Side-chain recognition between a minibinder and a DUF5615 protein

The target is a bacterial DUF5615 domain-containing protein, and the sequence used here may be a single domain of it.

Target sequence: MKFLFDANLSPRIAVRLAEVGYDASHVVDHGLLAASDEKIAAFSVNGGYVIVSADTDFTTMLALSGHTAPSLVLMRSIDKQTPADQAALLIANLPTVVDELQAGAVVTFARGHLRVRRLPLRPKH

The site spans strands rich in arginine, the neighbouring helices and a loop near the C terminus. A 79-residue minibinder covers it with two helices and the loop between them.

Starting binder sequence: SLEEQLEAIRRRREAFVARFLKIDAKQFDELSEEVIAAGLAKGSNLPLVEYDDPLFERFNRILGEMTAEEEAILARIAQ

The predicted pose of the binder on its target:
Amino acid sequence: MKFLFDANLSPRIAVRLAEVGYDASHVVDHGLLAASDEKIAAFSVNGGYVIVSADTDFTTMLALSGHTAPSLVLMRSIDKQTPADQAALLIANLPTVVDELQAGAVVTFARGHLRVRRLPLRPKH
Amino acid sequence: SLEEQLEAIRRRREAFVARFLKIDAKQFDELSEEVIAAGLAKGSNLPLVEYDDPLFERFNRILGEMTAEEEAILARIAQ
């Protein structure tokens, strides 16, 4: 399982995840720093990445499309956390949600809790 | 025109989704300690909050109606 960190998160988070054995990189590592969210999502589906981001734009995209990929890790309420704190939070808790992220999900982290919503974000009709 | 109707429903869908997801995210950020504590019984390091989400269910219903409206307009354009 590969993780791709969006521009709104520090590359240092991806480095720390890689140090403990995750396949993690940042959009800067792929020349995507200025890319649109649509381009980042397409890259992620093609390469098998789970996106990690701090804003809701990818969730909006997934809800409008009804797609089952890419999976998303959404980091909420992190403005007072260091990149090291954010990495530690992910390292401690990603194992709990790996199966959901593999199957297609939005996992939302707050400081003291998390939530899983399975994709698609709306029922197929 | 049908093309104008299509663009209008697409803008309404987008605005609806963006606004509702912001409200949902704020609700999640502000969950009470009682709700969060119940999530610890799920065996996670961090409380995994699973709860009935009538706001999200209403969101899905309304979005489904807008999507059906868009599809109906597209079908008429294709005729």

Every structure described is a prediction, and every effect on binding is computed from those structures rather than measured.

At the outset, the binder's first helix runs from target T60 and L64 toward R76 and R115. Its loop follows the target strand from H113 to R117, and its second helix meets target L121, R122 and P123. Each step makes one substitution in the parent, meaning the best binder so far.

1. Incorporating D29->H in the first helix is predicted to reduce affinity sharply. The aspartate lies against target R76, forms a salt bridge with it and hydrogen-bonds to target S77. Histidine is larger and lacks the negative charge, so it may suit this polar spot poorly. The variant cannot be placed reliably on the target, however, which leaves its contacts unknown. D29 stays.

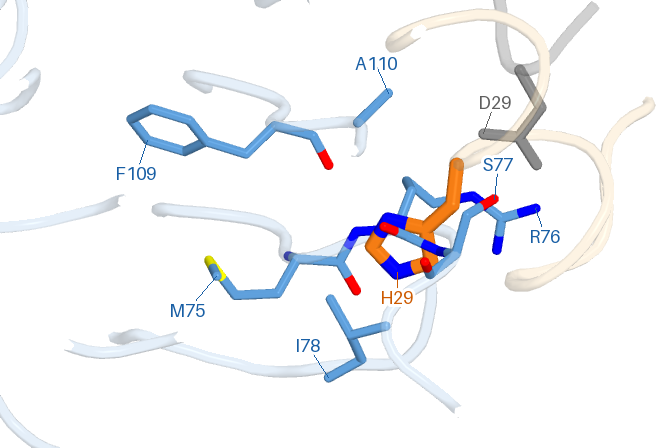
D29->H laid onto the parent's pose near target R76 and S77, with the old side chain gray, the new one orange and target residues blue. Throughout, dashed lines are the polar contacts of just the one model drawn; the discussion ignores those that don't recur across predictions.

2. What D24->E does to predicted binding is reduce it greatly. From the first helix, D24 forms salt bridges with target R115 and R117. Glutamate keeps the charge but carries it one methylene farther out, and the variant yields no trustworthy bound arrangement. The inference is that this arginine pair selects for reach as well as charge. The parent is kept.

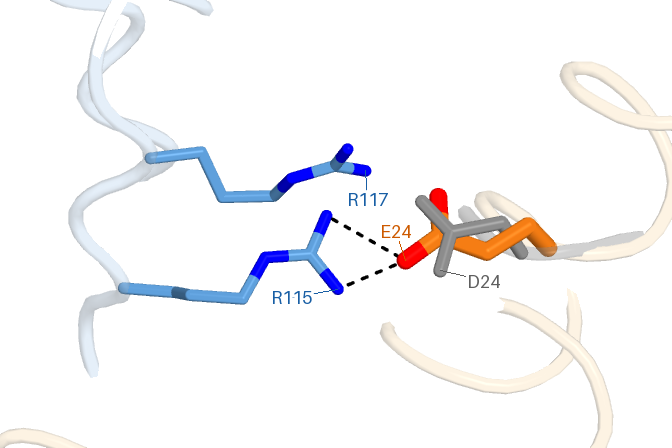
D24->E with target R115 and R117.

3. The F28->M variant is modelled to engage the target far more strongly than the parent does. The phenylalanine, on the first helix, contacts target T108, A110, H113, L114 and R115, with a backbone hydrogen bond to H113. Methionine keeps T108 and R115 and adds target R76. Nearby, binder V17 gains target A63, binder L31 reaches target H113, and binder S32 hydrogen-bonds to the backbone of target R111, while binder L21, A25 and D29 give up some packing. A flexible chain in place of a rigid ring may let the helix settle better. This variant becomes the parent.

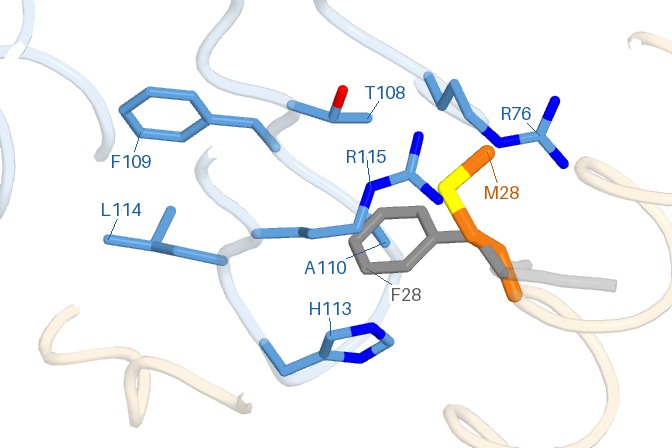
F28->M among target R76, T108, A110, H113 and R115.

4. After L31->K, the binder is expected to bind tighter. Both residues rest against target H113 from the first helix, so the contacts do not explain the gain. One possibility is that lysine supplies similar packing through its methylene groups while offering a charged tip to water. K31 is carried forward with M28.

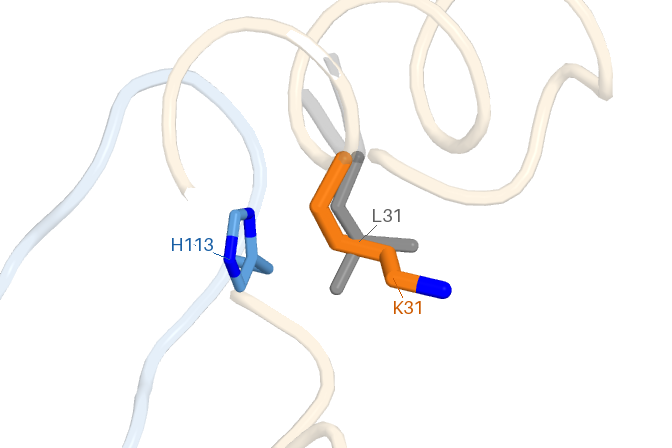
L31->K beside target H113.

5. Incorporating E33->P is predicted to cut affinity substantially. In the parent, the glutamate forms a salt bridge with target R111, whereas proline makes no lasting contact. Proline also lacks the amide hydrogen that a helix uses, and contacts shift along the first helix as far away as binder R13, which loses its hydrogen bond to target L64. Lost charge pairing and helix distortion may both contribute. E33 is retained.

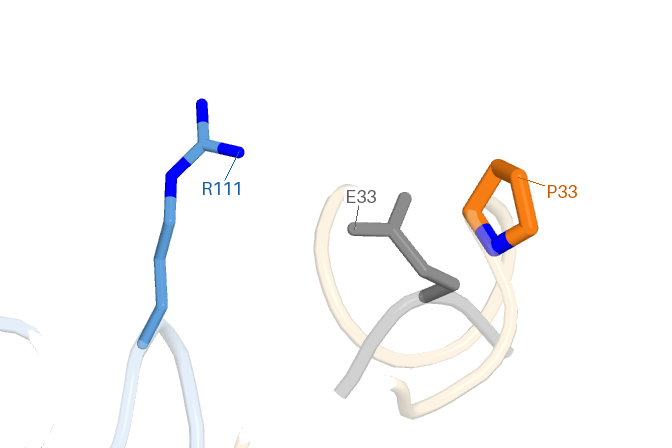
E33->P beside target R111.

6. What E71->D does to computed binding is essentially nothing. Neither acid, at this position late in the second helix, holds a persistent contact with the target. Side-chain length presumably matters little where there is no partner to reach. The parent is unchanged.

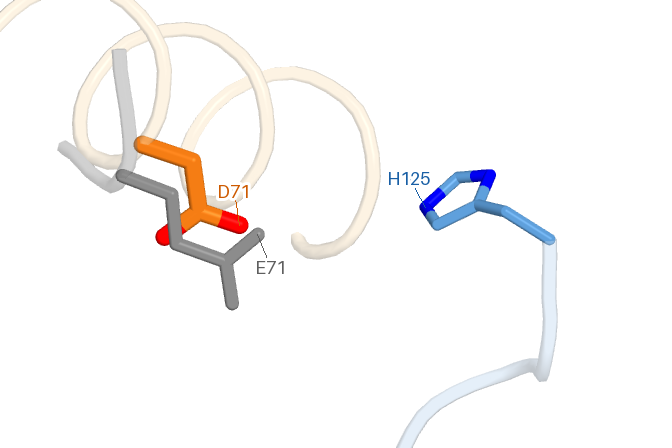
E71->D shown with target H125.

7. The R13->K variant is modelled to engage the target about as strongly as the parent does. The arginine, on the first helix, leans on target L64 and hydrogen-bonds to its backbone, but also sits near the positive charge of target R122. Lysine keeps only the packing. Losing the bond may be offset by less repulsion, or both may be minor. R13 remains.

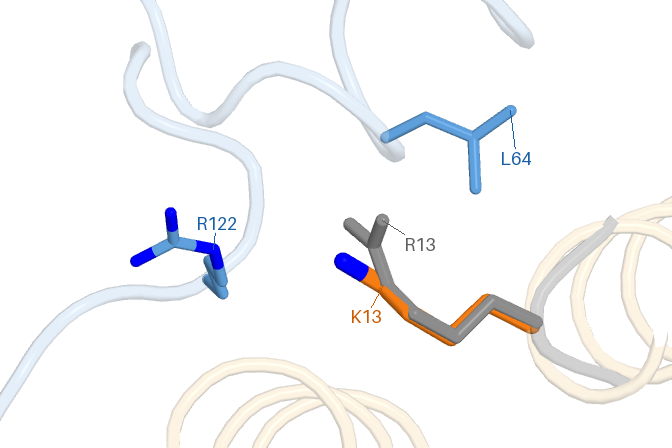
R13->K with target L64 and R122.

8. After L21->W, the binder is expected to bind more loosely. Leucine at this first-helix position touches target T60. Tryptophan spreads over target T56, T59, T60 and L121 and hydrogen-bonds to T60, while binder S32 gains a bond to target H113 and binder V17 loses target A63. The bulky indole may displace the helix, a reminder that a larger footprint need not mean a better fit. L21 is kept.

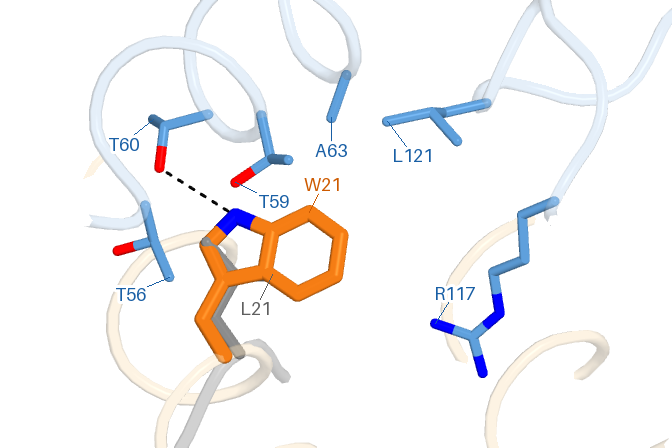
L21->W among target T56, T59, T60 and L121.

9. Incorporating V35->E is predicted to lower affinity greatly. The valine projects from the first helix onto target H113, and glutamate finds no stable partner in its place. Packing also rearranges along the helix, with binder M28 leaving target R76 and meeting target A110. A compact nonpolar group probably suits the histidine ring better than a carboxylate, which is costly to remove from water. The substitution is dropped.

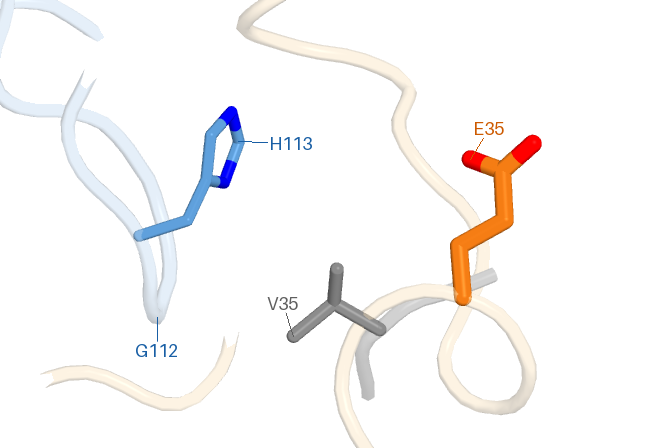
V35->E near target G112 and H113.

10. The predicted effect of V49->A is a large reduction in binding. This loop valine lies against target H113 while its main chain hydrogen-bonds to that of target L114. Alanine only grazes L114, and binder N60 and L63 in the second helix lose contacts too. Although alanine has the same backbone groups, the branched side chain may be what holds them in the extended shape needed to pair with a strand. V49 stays.

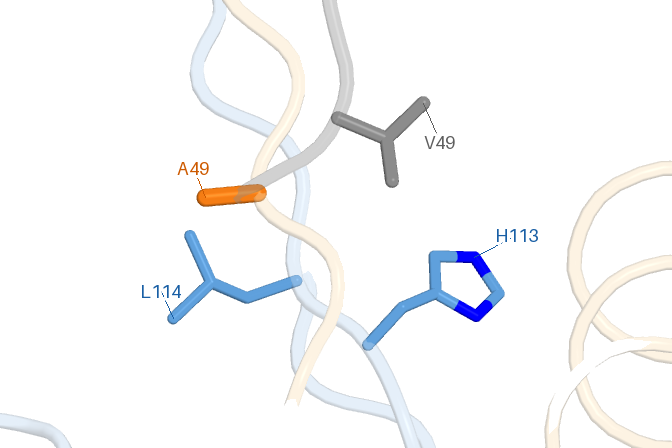
V49->A with target H113 and L114.

11. The L46->T variant is modelled to engage the target far less strongly than the parent does. From the binder loop, leucine nestles among target L89, N93, G112, H113 and L114, and its backbone hydrogen-bonds to N93. Threonine maintains none of this, and the links from binder S44 to target N93 and from binder E33 to target R111 also disappear. It is probably too short and polar for this space between helix and strand. The parent keeps L46.

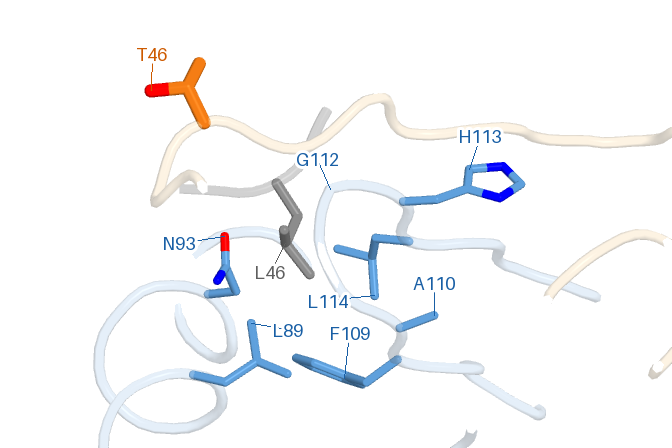
L46->T among target L89, N93, G112, H113 and L114.

12. After D53->N, the binder is expected to hold the target more loosely. The loop aspartate forms a salt bridge with target R117, while asparagine has no consistent contact, and some contacts from both binder helices lapse. Because the amide is nearly the same size as the acid, the comparison points to charge as the useful property here. D53 is retained.

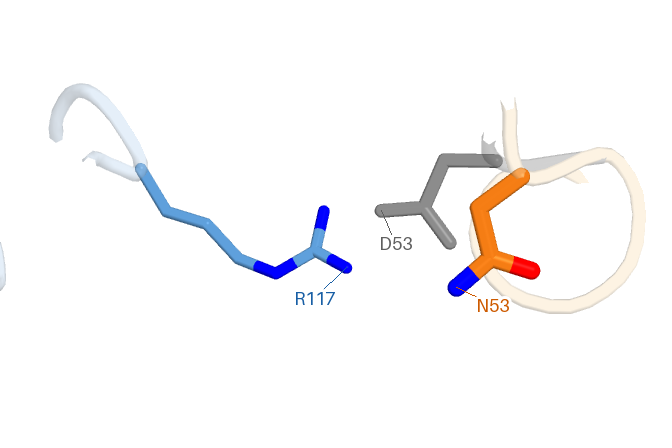
D53->N beside target R117.

13. Incorporating F59->I is predicted to reduce affinity. The phenylalanine, in the second helix, only brushes target A63, and isoleucine makes no sustained contact. So small a difference at the interface hardly accounts for the result. The ring may instead support the binder's own fold, and beta-branched isoleucine may fit that role less well. F59 remains.

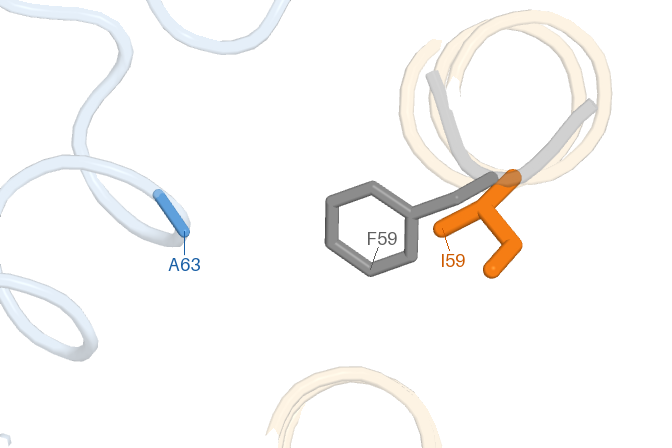
F59->I near target A63.

14. What F56->L does to computed binding is next to nothing. Phenylalanine reaches from the second helix to target R117 and L121. Leucine retains R117 alone, while binder F59 now settles against target A63. A smaller hydrophobic residue seems adequate here, perhaps because its neighbour compensates. With no clear gain, the parent keeps F56.

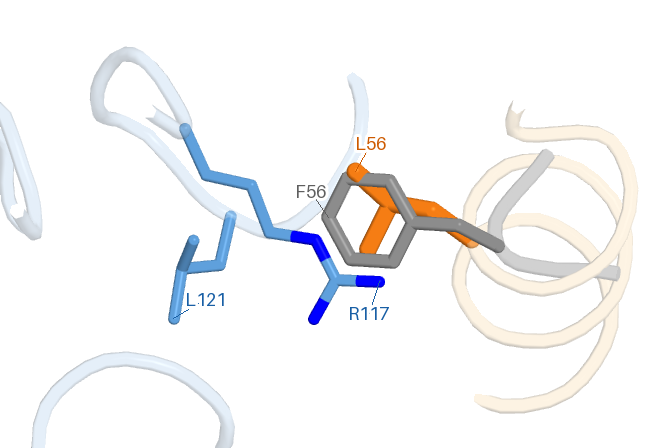
F56->L with target R117 and L121.

15. The N60->Q variant is modelled to engage the target more strongly than the parent does. Both amides, from the second helix, hydrogen-bond to the backbone of target L121 and touch target P123, and glutamine gives up a contact with target R122. No new contact explains the improvement, though the extra methylene might allow the same bond with less strain. Q60 joins M28 and K31 in the parent.

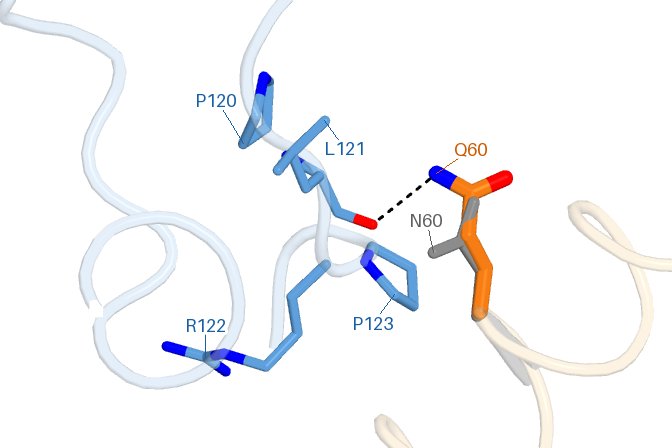
N60->Q along target P120, L121, R122 and P123.

16. After P47->D, the binder is expected to bind much more loosely. The loop proline sits against target H113 and shares a main-chain hydrogen bond with target L114. Aspartate preserves the bond but loses the packing, and first-helix contacts shift, including loss of the bond from binder S32 to target R111. Backbone pairing alone appears insufficient, with proline probably adding both a nonpolar surface and loop rigidity. P47 stays.

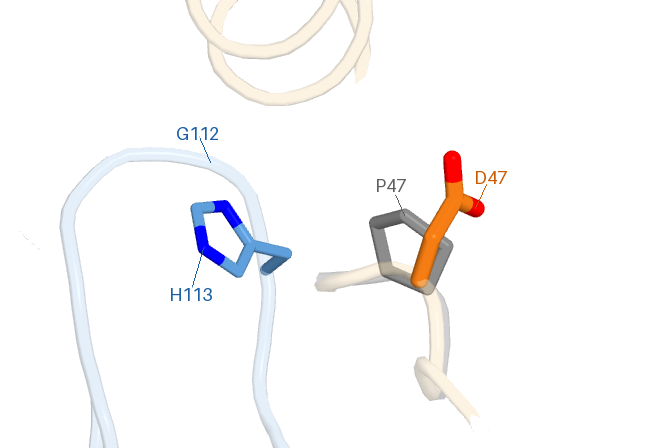
P47->D near target G112 and H113.

17. Incorporating A25->R is predicted to leave affinity about the same. Alanine, on the first helix, makes only glancing contact with target R76. Arginine brings a like charge close to it, and the salt bridge between binder D29 and target R76 is lost. The contacts do not show why this is tolerated, but the result suggests that losing that bridge cannot alone explain step 1. A25 is kept.

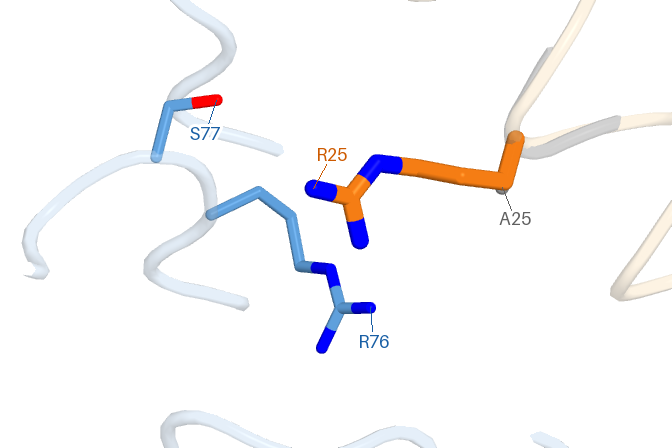
A25->R with target R76 and S77.

The best design overall carries F28->M/L31->K/N60->Q. Its interface is modelled with confidence, and it is predicted to bind far better than the starting binder.

Final binder sequence: SLEEQLEAIRRRREAFVARFLKIDAKQMDEKSEEVIAAGLAKGSNLPLVEYDDPLFERFQRILGEMTAEEEAILARIAQ

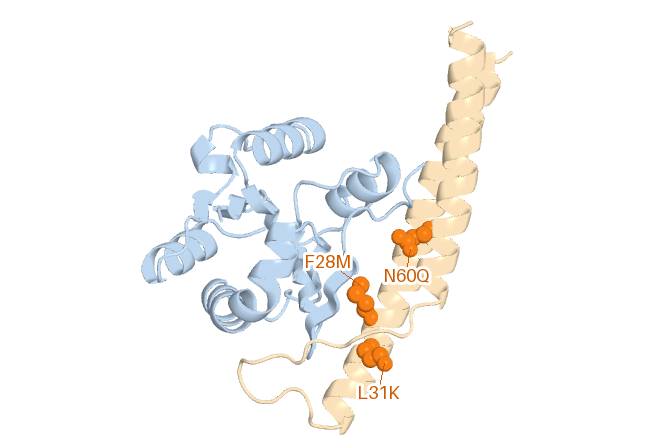
The whole final complex, with the target pale blue, the binder pale orange and the substituted side chains M28, K31 and Q60 as orange spheres.

The predictions favor a binder whose loop pairs with the backbone of target L114 and whose nonpolar side chains surround target H113. That means leucine at binder position 46, reaching toward target L89 and N93, proline at 47, and valine at both 49 and the helical position 35. The smaller or more polar replacements tried at these positions are all predicted to be very costly.

Opposite the target's arginines, the models favor acids: binder D24 for target R115 and R117, binder D53 for target R117, and binder E33 for target R111. Aspartate is also strongly preferred to histidine at binder position 29, although its salt bridge appears dispensable. Elsewhere on the binder, flexible methionine at 28 brings the largest predicted gain, with further gains from lysine at 31 and glutamine at 60.

The predictions argue against lengthening the acid at binder position 24, neutralizing the one at 53, placing proline at 33, enlarging 21 to tryptophan or exchanging the ring at 59 for isoleucine. Binder positions 13, 25, 56 and 71 tolerate the substitutions tried, and are the likeliest places to allow variation.